# Shaping a helical minibinder against an Omp19-like domain

A phenylalanine on a β-strand, with small aliphatic residues nearby and arginines around the edges, is the landmark of this binding site. It belongs to an alkaline proteinase inhibitor/outer membrane lipoprotein Omp19 domain-containing protein from Hansschlegelia, and the sequence used may be one domain of that protein.

Target: MSMPALPEASDLAGQWTIAEGSRTCRLTLTTRPAGRDHAVEADRACLEQLGLGAVVAWRPASDGIGLAAAGGRTIAFLSRRPDGAHALSRPGRADLVLRRG

Starting binder: GPTIEELKQELINFMKKVKLKSKKARKEIDKIIKILEKKKLTEKVMDELDKMMQEIIDNAIPEDASGLYKAGFYLNVVLIAVEKAEQ

Predicted complex (target, then binder):
């Protein structure tokens, strides 16, 4: 079994939905630069409800997707699941799940 | 919810176990571990560690990126907890 290559931002860019239980937010992963990362477009008030109000950028990884603040602080790292969804367990909060659509 | 000490220990455990190909990155992560083990965690200390972590990530080789991003996430959790405690 070979290690997967680091996906390009263009491979993951597009429309996603991130959820914490029944709370859902639309999240566009763009290919536009944001510092050393790529820009995220989303409703800030929506992301704030998920504890993600600082998120303005994203970065691909071989096994997941990082969501970052301005300046590059990693706010969340969502691990890729076999079905293509990405998830993160957080202390004191319900899991985050990121899915295409 | 978890205490700052519990979150700190989770961060330290992850940083000790994370596999990093770059010896430079391993050394820099080990410096963060030593600070976490020796110093009282204040907002000032956590801001300094955050800057160190950002520099490590900025210089990361692709093979280390995932592990370092995860370390950055664990550090952010501790940082937020310390900030709330000092309000």
């Amino acid at each position: 079994m070979s290690m997967p290559a680091l996906p390009e931002a263009s491979d993951l860019a597009g429309q996603w939905t991130i959820a914490e239980g029944s709370r859902t937010c639309r999240l566009t992963l763009t290919t536009r630069p944001a510092g050393r990362d790529h820009a995220v477009e989303a409703d800030r008030a929506c992301l704030e409800q998920l504890g993600l109000g600082a998120v303005v950028a994203w970065r691909p990884a071989s096994d997941g997707i990082g969501l970052a603040a301005a300046g590059g602080r990693t706010i969340a790292f969502l691990s890729r699941r076999p079905d293509g969804a990405h998830a993160l367990s957080r202390p004191g909060r319900a899991d985050l799940v990121l899915r295409r659509g | 919810g978890p205490t700052i000490e519990e979150l700190k220990q989770e961060l330290i455990n992850f940083m000790k176990k994370v596999k990093l190909k770059s010896k430079k990155a391993r050394k820099e992560i080990d410096k963060i571990i030593k600070i976490l083990e020796k110093k009282k965690l204040t907002e000032k200390v956590m801001d300094e560690l955050d800057k160190m972590m950002q520099e490590i990530i900025d210089n990361a080789i692709p093979e280390d990126a995932s592990g370092l991003y995860k370390a950055g996430f664990y550090l952010n959790v501790v940082l937020i907890a310390v900030e709330k405690a000092e309000q």

Every structure and binding effect here is a computational prediction, with no experimental measurement behind it.

The 87-residue minibinder lays helix 4 against the strands around the target's Phe77, with further contacts from helix 3 and its N-terminal region. Each variant is made from, and compared with, the best design so far, called the incumbent. Substitutions are always in the binder.

## 1. Asn76Glu

The binder's Asn76, on helix 4, rests against the target's Arg73. With glutamate there, the variant ranks far worse, and no reliable complex is predicted. An acid beside an arginine looks attractive, but the binder's Asp50 already pairs with that arginine, and a second, longer acid may be hard to accommodate.

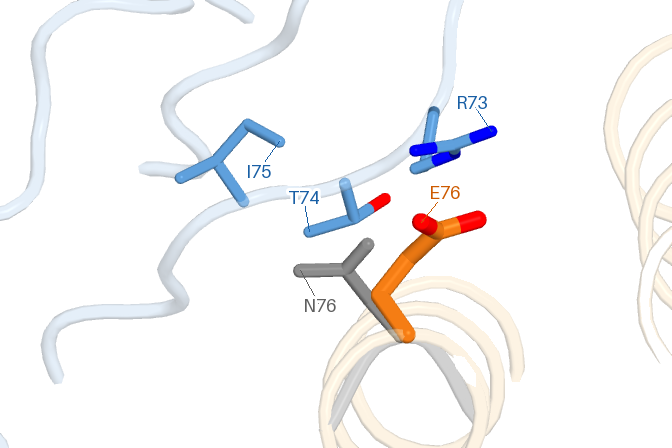
Asn76Glu overlaid on the earlier pose near target Arg73, Thr74 and Ile75, with the old side chain gray, the new one orange and target residues blue. Each close-up shows one of several predicted models, with close polar atoms joined by dashes; the text counts only contacts that most of the models share.

## 2. Ile57Lys/Lys70Ile

Ile57, on binder helix 3, only grazes the target's Arg59 and Thr74. Lys70, on helix 4, forms a salt bridge with the target's Asp63 and lies against Phe77. The double variant is far inferior by the score and has no dependable pose. Isoleucine cannot keep the salt bridge, and the new lysine could be repelled by Arg59, but the two effects cannot be separated.

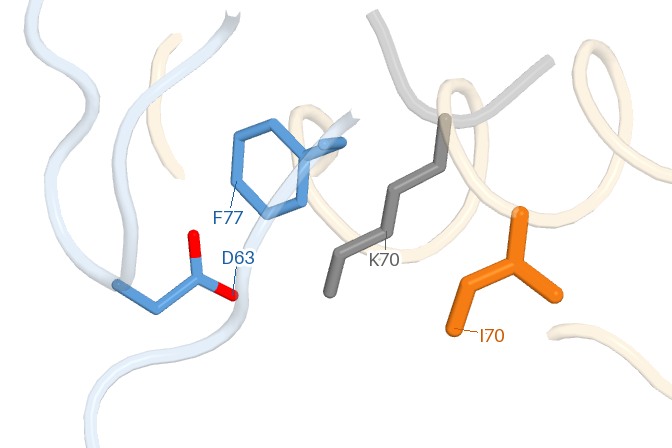
Lys70Ile with target Asp63 and Phe77.

## 3. Phe73Asp

On helix 4, the binder's Phe73 covers the target's Ile75, Ala76 and Leu88. Aspartate ranks much worse, leaving the binder's placement uncertain. The likely cost is twofold: a broad ring is lost, and a charge that prefers water faces a nonpolar patch.

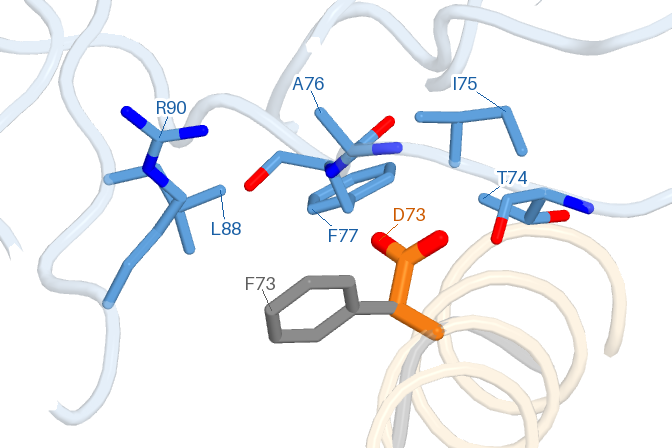
Phe73Asp overlaid on the earlier pose, with target Ile75, Ala76 and Leu88.

## 4. Leu79Met

Further along helix 4, the binder's Leu79 leans on the target's Arg73. Methionine is superior by the score, and this variant becomes the incumbent. The contact partner stays the same, so the contacts alone do not explain the gain. A flexible, unbranched side chain may fit more easily along the arginine's aliphatic stem.

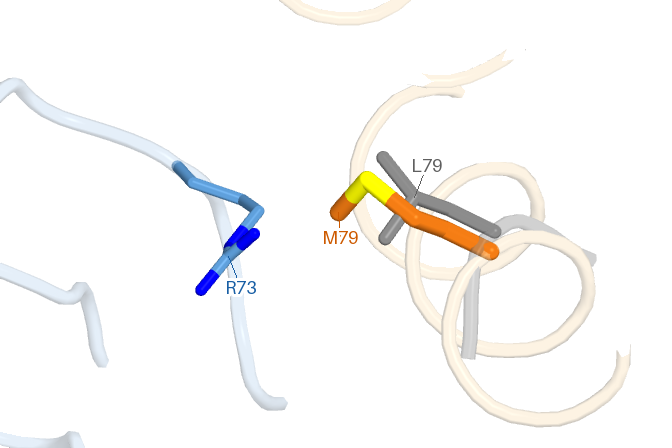
Leu79Met beside target Arg73.

## 5. Leu7Met/Phe73Leu

Leu7, on binder helix 1, touches the target's Pro91, while Phe73 now meets Thr74 as well as Ile75, Ala76 and Leu88. Together the substitutions rank far worse, and the complex cannot be modelled with confidence. Both preserve hydrophobicity, which suggests that shape matters too, though this pair cannot show at which position.

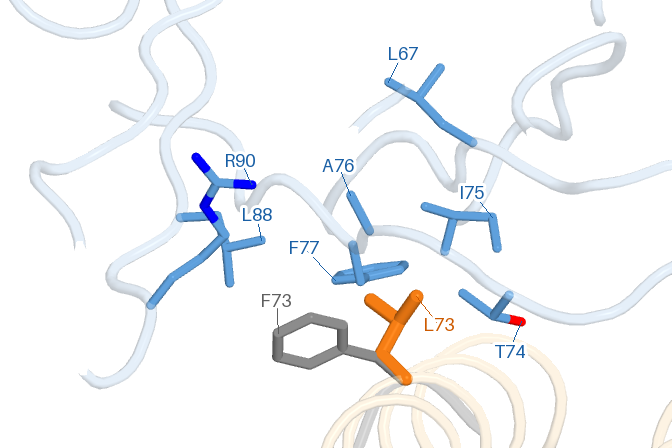
Phe73Leu overlaid on the earlier pose, among target Thr74, Ile75, Ala76 and Leu88.

## 6. Asp58Phe

Asp58, on binder helix 3, engages the target's Arg36 through packing, a salt bridge and a backbone hydrogen bond. Phenylalanine ranks about the same, so the incumbent stays. The ring lies against Arg36 without the polar bonds. Either this packing compensates for them, or the salt bridge contributes little.

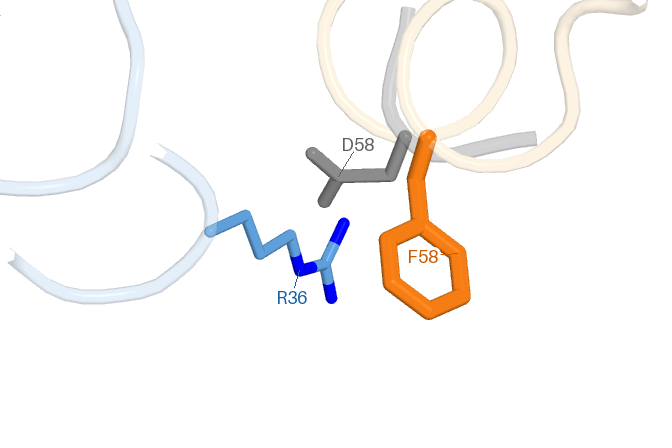
Asp58Phe beside target Arg36.

## 7. Ile57Phe

The binder's Ile57 sits at the fringe of the target's Arg59 and Thr74. By the score, phenylalanine is greatly inferior. The ring only brushes the target's Arg36, Gly72 and Thr74, so its bulk adds little contact. It may instead disturb how the binder's own helices pack.

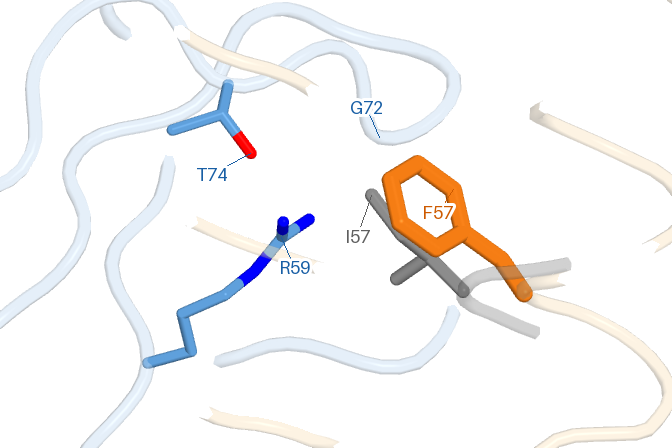
Ile57Phe with target Arg59, Gly72 and Thr74.

## 8. Tyr69His

Tyr69, on binder helix 4, nestles against the target's Arg59, Ala61 and Phe77. Histidine ranks much worse and yields no trustworthy pose. Its smaller, more polar ring probably cannot cover the surface that tyrosine spans between the arginine and the phenylalanine.

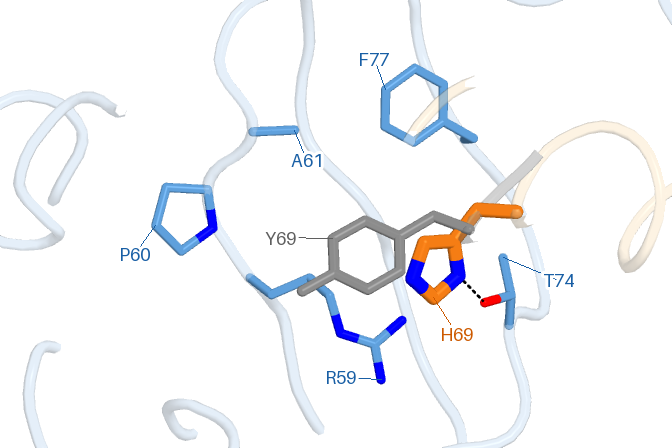
Tyr69His with target Arg59, Ala61 and Phe77.

## 9. Ile57Gln

Glutamine replaces the binder's Ile57 and its faint contacts with the target's Arg59 and Thr74. The variant is far inferior by the score, with no settled binding mode. Since a neutral polar residue and a large aromatic one both fare badly, isoleucine's compact hydrophobic shape may support the binder's fold in a way its target contacts do not reveal.

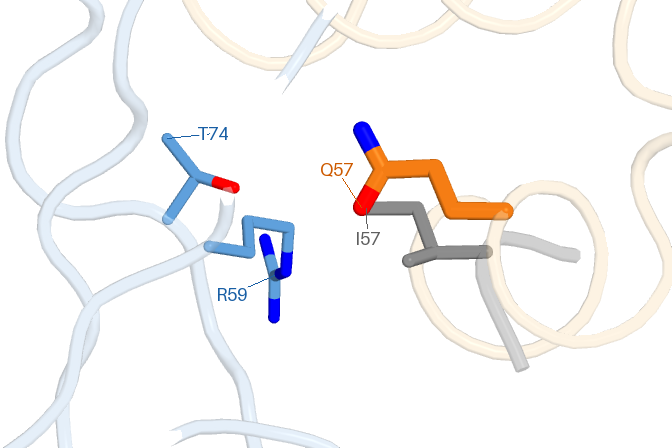
Ile57Gln near target Arg59 and Thr74.

## 10. Phe73Leu

Here Leu7 is left alone and only the binder's Phe73, lying over the target's Thr74, Ile75, Ala76 and Leu88, changes. The result ranks far worse, without a credible pose. This substitution is therefore enough to account for variant 5, and the effect of Leu7Met remains unknown. The patch seems to need a broad, flat ring.

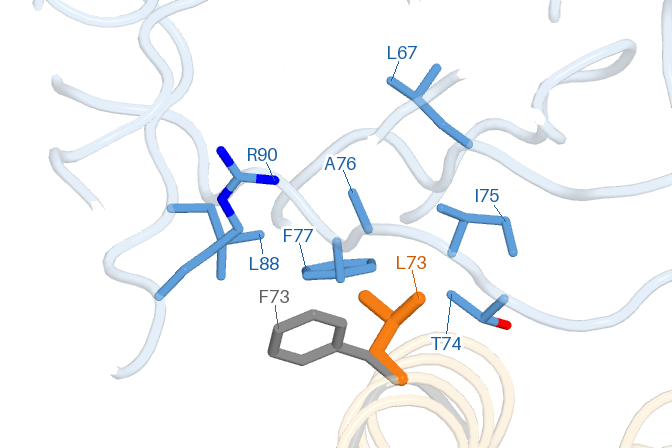
Phe73Leu overlaid on the earlier pose, with target Ile75, Ala76, Phe77 and Leu88.

## 11. Ser66Leu

The binder's Ser66, on helix 4, makes a hydrogen bond to the target's Asp63. Leucine proves much inferior by the score, and the docking becomes uncertain. It has no hydroxyl to offer, and it probably crowds the loop that carries Asp63.

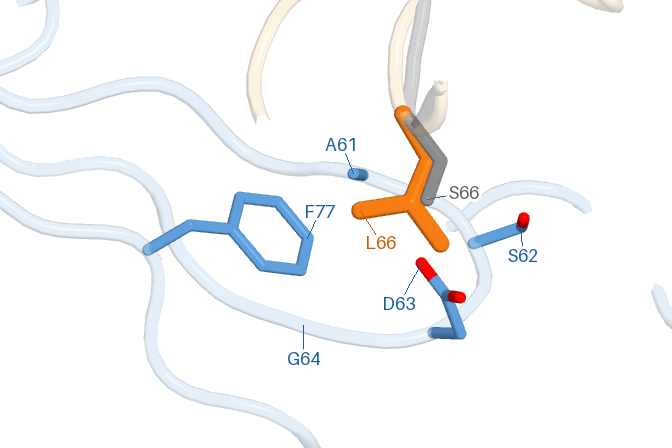
Ser66Leu overlaid on the earlier pose, near target Ala61, Ser62 and Asp63.

## 12. Ser66His

Histidine now takes the place of the binder's Ser66, the hydrogen-bond partner of the target's Asp63. This variant ranks far worse and lacks a reliable pose. Histidine can donate a hydrogen bond, so polarity alone appears insufficient: the position probably needs serine's small size and short reach.

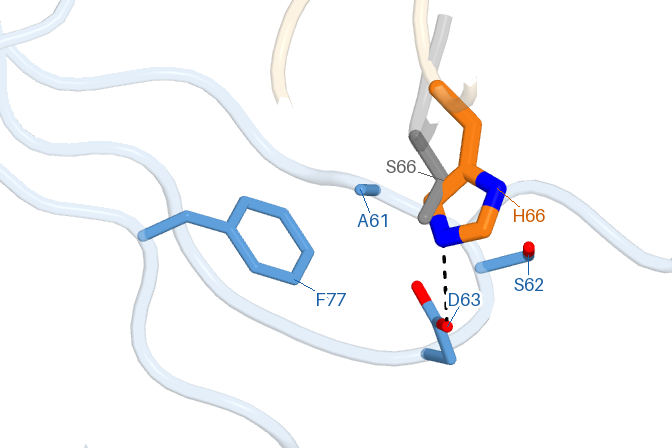
Ser66His near target Ala61, Ser62 and Asp63.

## 13. Lys70Arg/Phe73Tyr

The binder's Lys70 pairs with the target's Asp63 and lies on Phe77, while its Phe73 covers Thr74, Ile75, Ala76 and Leu88. The double variant ranks better and takes over as incumbent, carrying Met79 with it.

Arg70 keeps both of lysine's interactions and adds a hydrogen bond to the target's Ser79. Tyr73 still covers Ile75, Ala76 and Leu88, though no longer Thr74. Preserving the charge and the ring while adding a polar contact plausibly explains the gain, but neither substitution can be credited alone.

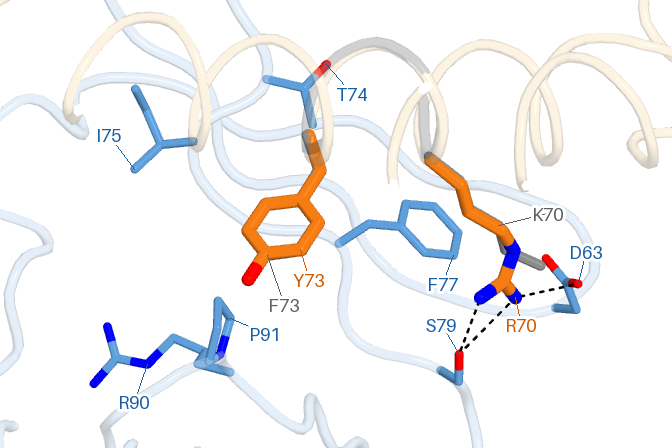
Lys70Arg/Phe73Tyr with target Asp63, Ile75, Phe77 and Ser79.

## 14. Gly72Pro/Tyr73Asn

The binder's Gly72, within helix 4, just skims the target's Thr74, and its neighbour Tyr73 lies on Ile75, Ala76 and Leu88. Replacing both gives a variant that is far inferior by the score.

Pro72 presses on Thr74, and Asn73 touches Leu88 and hydrogen-bonds to the backbone of Phe77, but no longer packs on Ile75 or Ala76. Elsewhere the binder's Asp58 loses its salt bridge to Arg36, its Tyr69 leaves Arg59, and its Pro2 slides from the target's Pro91 to Gly92. Proline may strain the helix and asparagine leave the patch poorly covered; either could shift the interface.

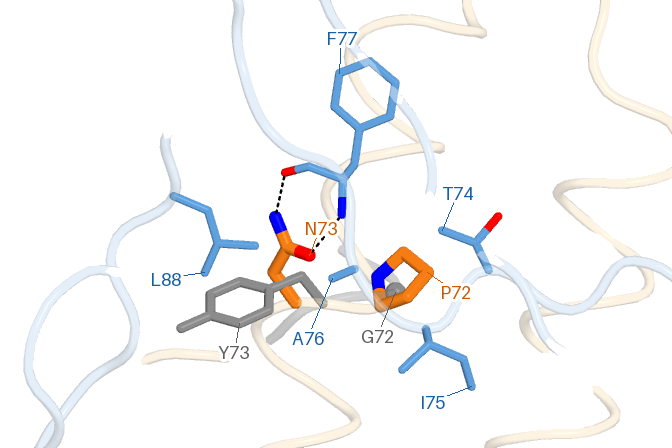
Gly72Pro/Tyr73Asn, with the old binder overlaid on the new pose, near target Thr74, Ile75, Phe77 and Leu88.

## 15. Asp58Asn

The binder's Asp58 packs against the target's Arg36 and forms a salt bridge with it. Asparagine is superior by the score and joins Arg70, Tyr73 and Met79 in the new incumbent. It keeps the packing and hydrogen-bonds to Arg36. As with phenylalanine, the charge appears dispensable, and an amide may retain a polar contact at a lower cost in shed water.

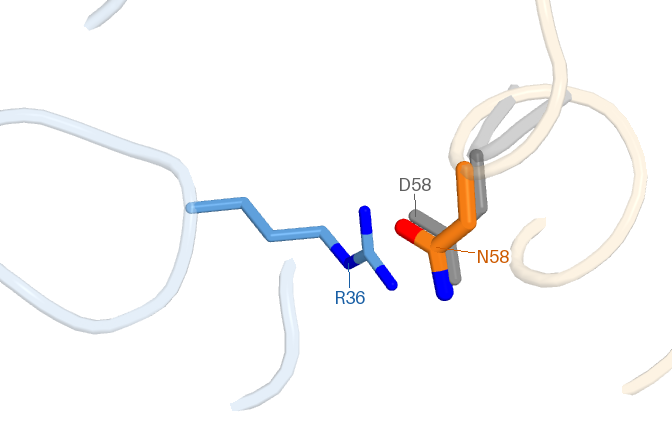
Asp58Asn beside target Arg36.

## 16. Gly72Asn

With no side chain, the binder's Gly72 makes only glancing contact with the target's Thr74. Adding asparagine ranks much worse, and no convincing complex emerges. Helix 4 probably passes too close to the target here to admit the extra atoms, so a faint contact need not mean spare room.

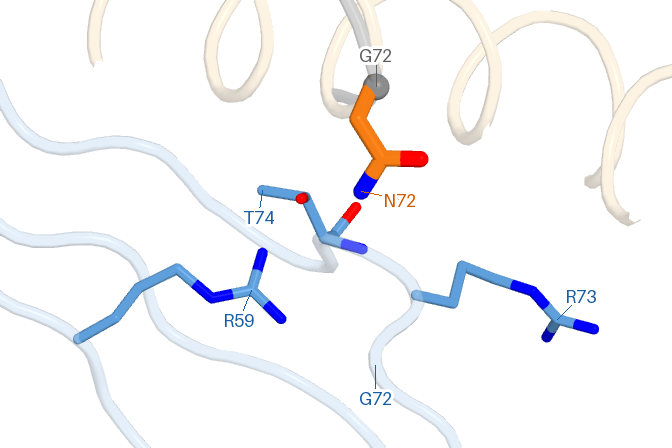
Gly72Asn overlaid on the earlier pose, near target Arg59, Gly72, Arg73 and Thr74.

## 17. Arg70Leu

The binder's Arg70 links the target's Asp63, Phe77 and Ser79. The score places leucine far below it, and the pose is unresolved. Leucine might still touch Phe77, but it can form neither the salt bridge nor the hydrogen bond, which suggests that the position needs a long, positively charged side chain.

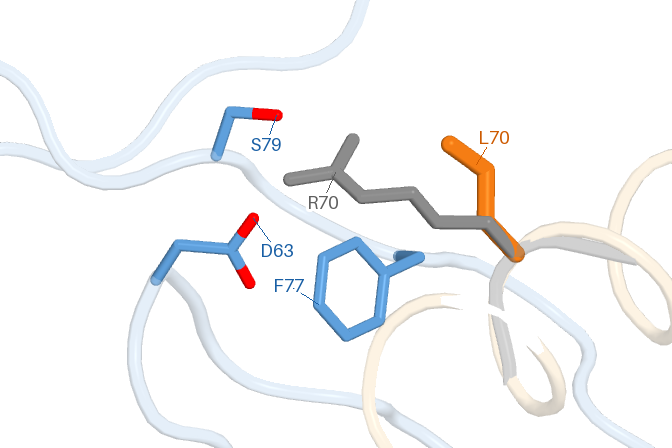
Arg70Leu overlaid on the earlier pose, with target Asp63, Phe77 and Ser79.

## 18. Asp50Glu

Asp50, on binder helix 3, forms a salt bridge with the target's Arg73. Glutamate leaves the ranking essentially unchanged and is not carried forward. It packs on Arg73 without the salt bridge, while the binder's Asn76 gains a hydrogen bond to that arginine. The loss and the gain may roughly cancel.

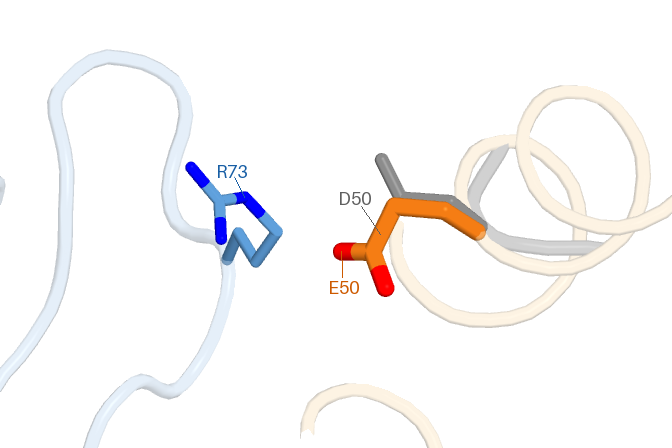
Asp50Glu beside target Arg73.

## 19. Tyr69Trp/Gly72Lys

The binder's Tyr69 sits against the target's Arg59, Ala61 and Phe77, and its Gly72 lies lightly over Thr74. Enlarging both ranks far worse and leaves no dependable pose. Tryptophan may overfill its site, and lysine brings bulk and positive charge toward an arginine-rich surface. The result does not tell us how tryptophan would fare alone.

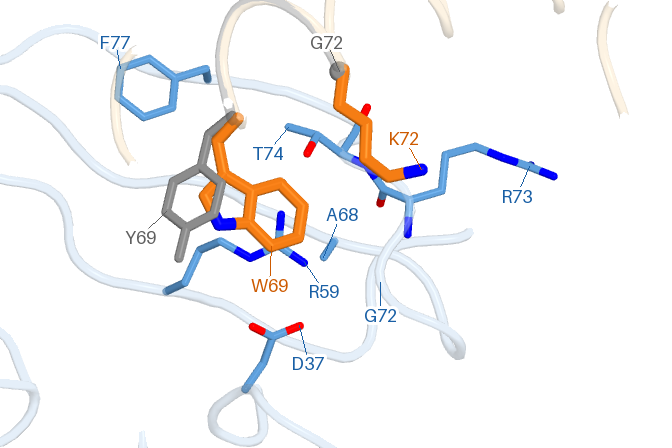
Tyr69Trp/Gly72Lys overlaid on the earlier pose, near target Arg59, Thr74 and Phe77.

## What the target asks of a binder

The best design is variant 15, which carries Asp58Asn/Lys70Arg/Phe73Tyr/Leu79Met. It ranks far better than the starting design, and its interface is predicted with confidence.

Final binder: GPTIEELKQELINFMKKVKLKSKKARKEIDKIIKILEKKKLTEKVMDELDKMMQEIINNAIPEDASGLYRAGYYLNVVMIAVEKAEQ

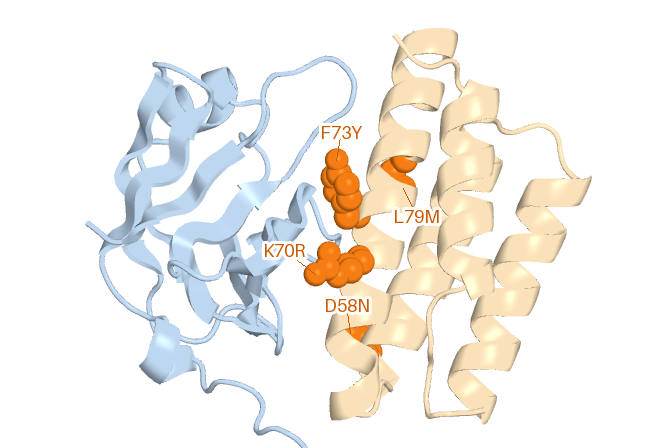
The final complex, with the target pale blue, the binder pale orange and side chains that differ from the start as orange spheres.

The predictions favor an interface carried by helix 4. At binder position 69 they prefer tyrosine, against the target's Arg59, Ala61 and Phe77, and at 73 phenylalanine or tyrosine, over Ile75, Ala76 and Leu88. Position 70 suits a long basic residue reaching the target's Asp63, with arginine also reaching Ser79. A small serine at 66 and glycine at 72 seem to let the helix sit close.

Around the edges, the predictions favor neutral asparagine at binder position 58 beside the target's Arg36. The target's Arg73 is well served by asparagine at 76, methionine at 79 and either acid at 50. Isoleucine is preferred at 57 despite its slight contact.

The computed results argue against shrinking the rings at binder positions 69 and 73, adding bulk at 66 or 72, and putting an aliphatic residue at 70. They also caution against assuming that each target arginine wants an acid: at both 58 and 76, a neutral amide ranks better.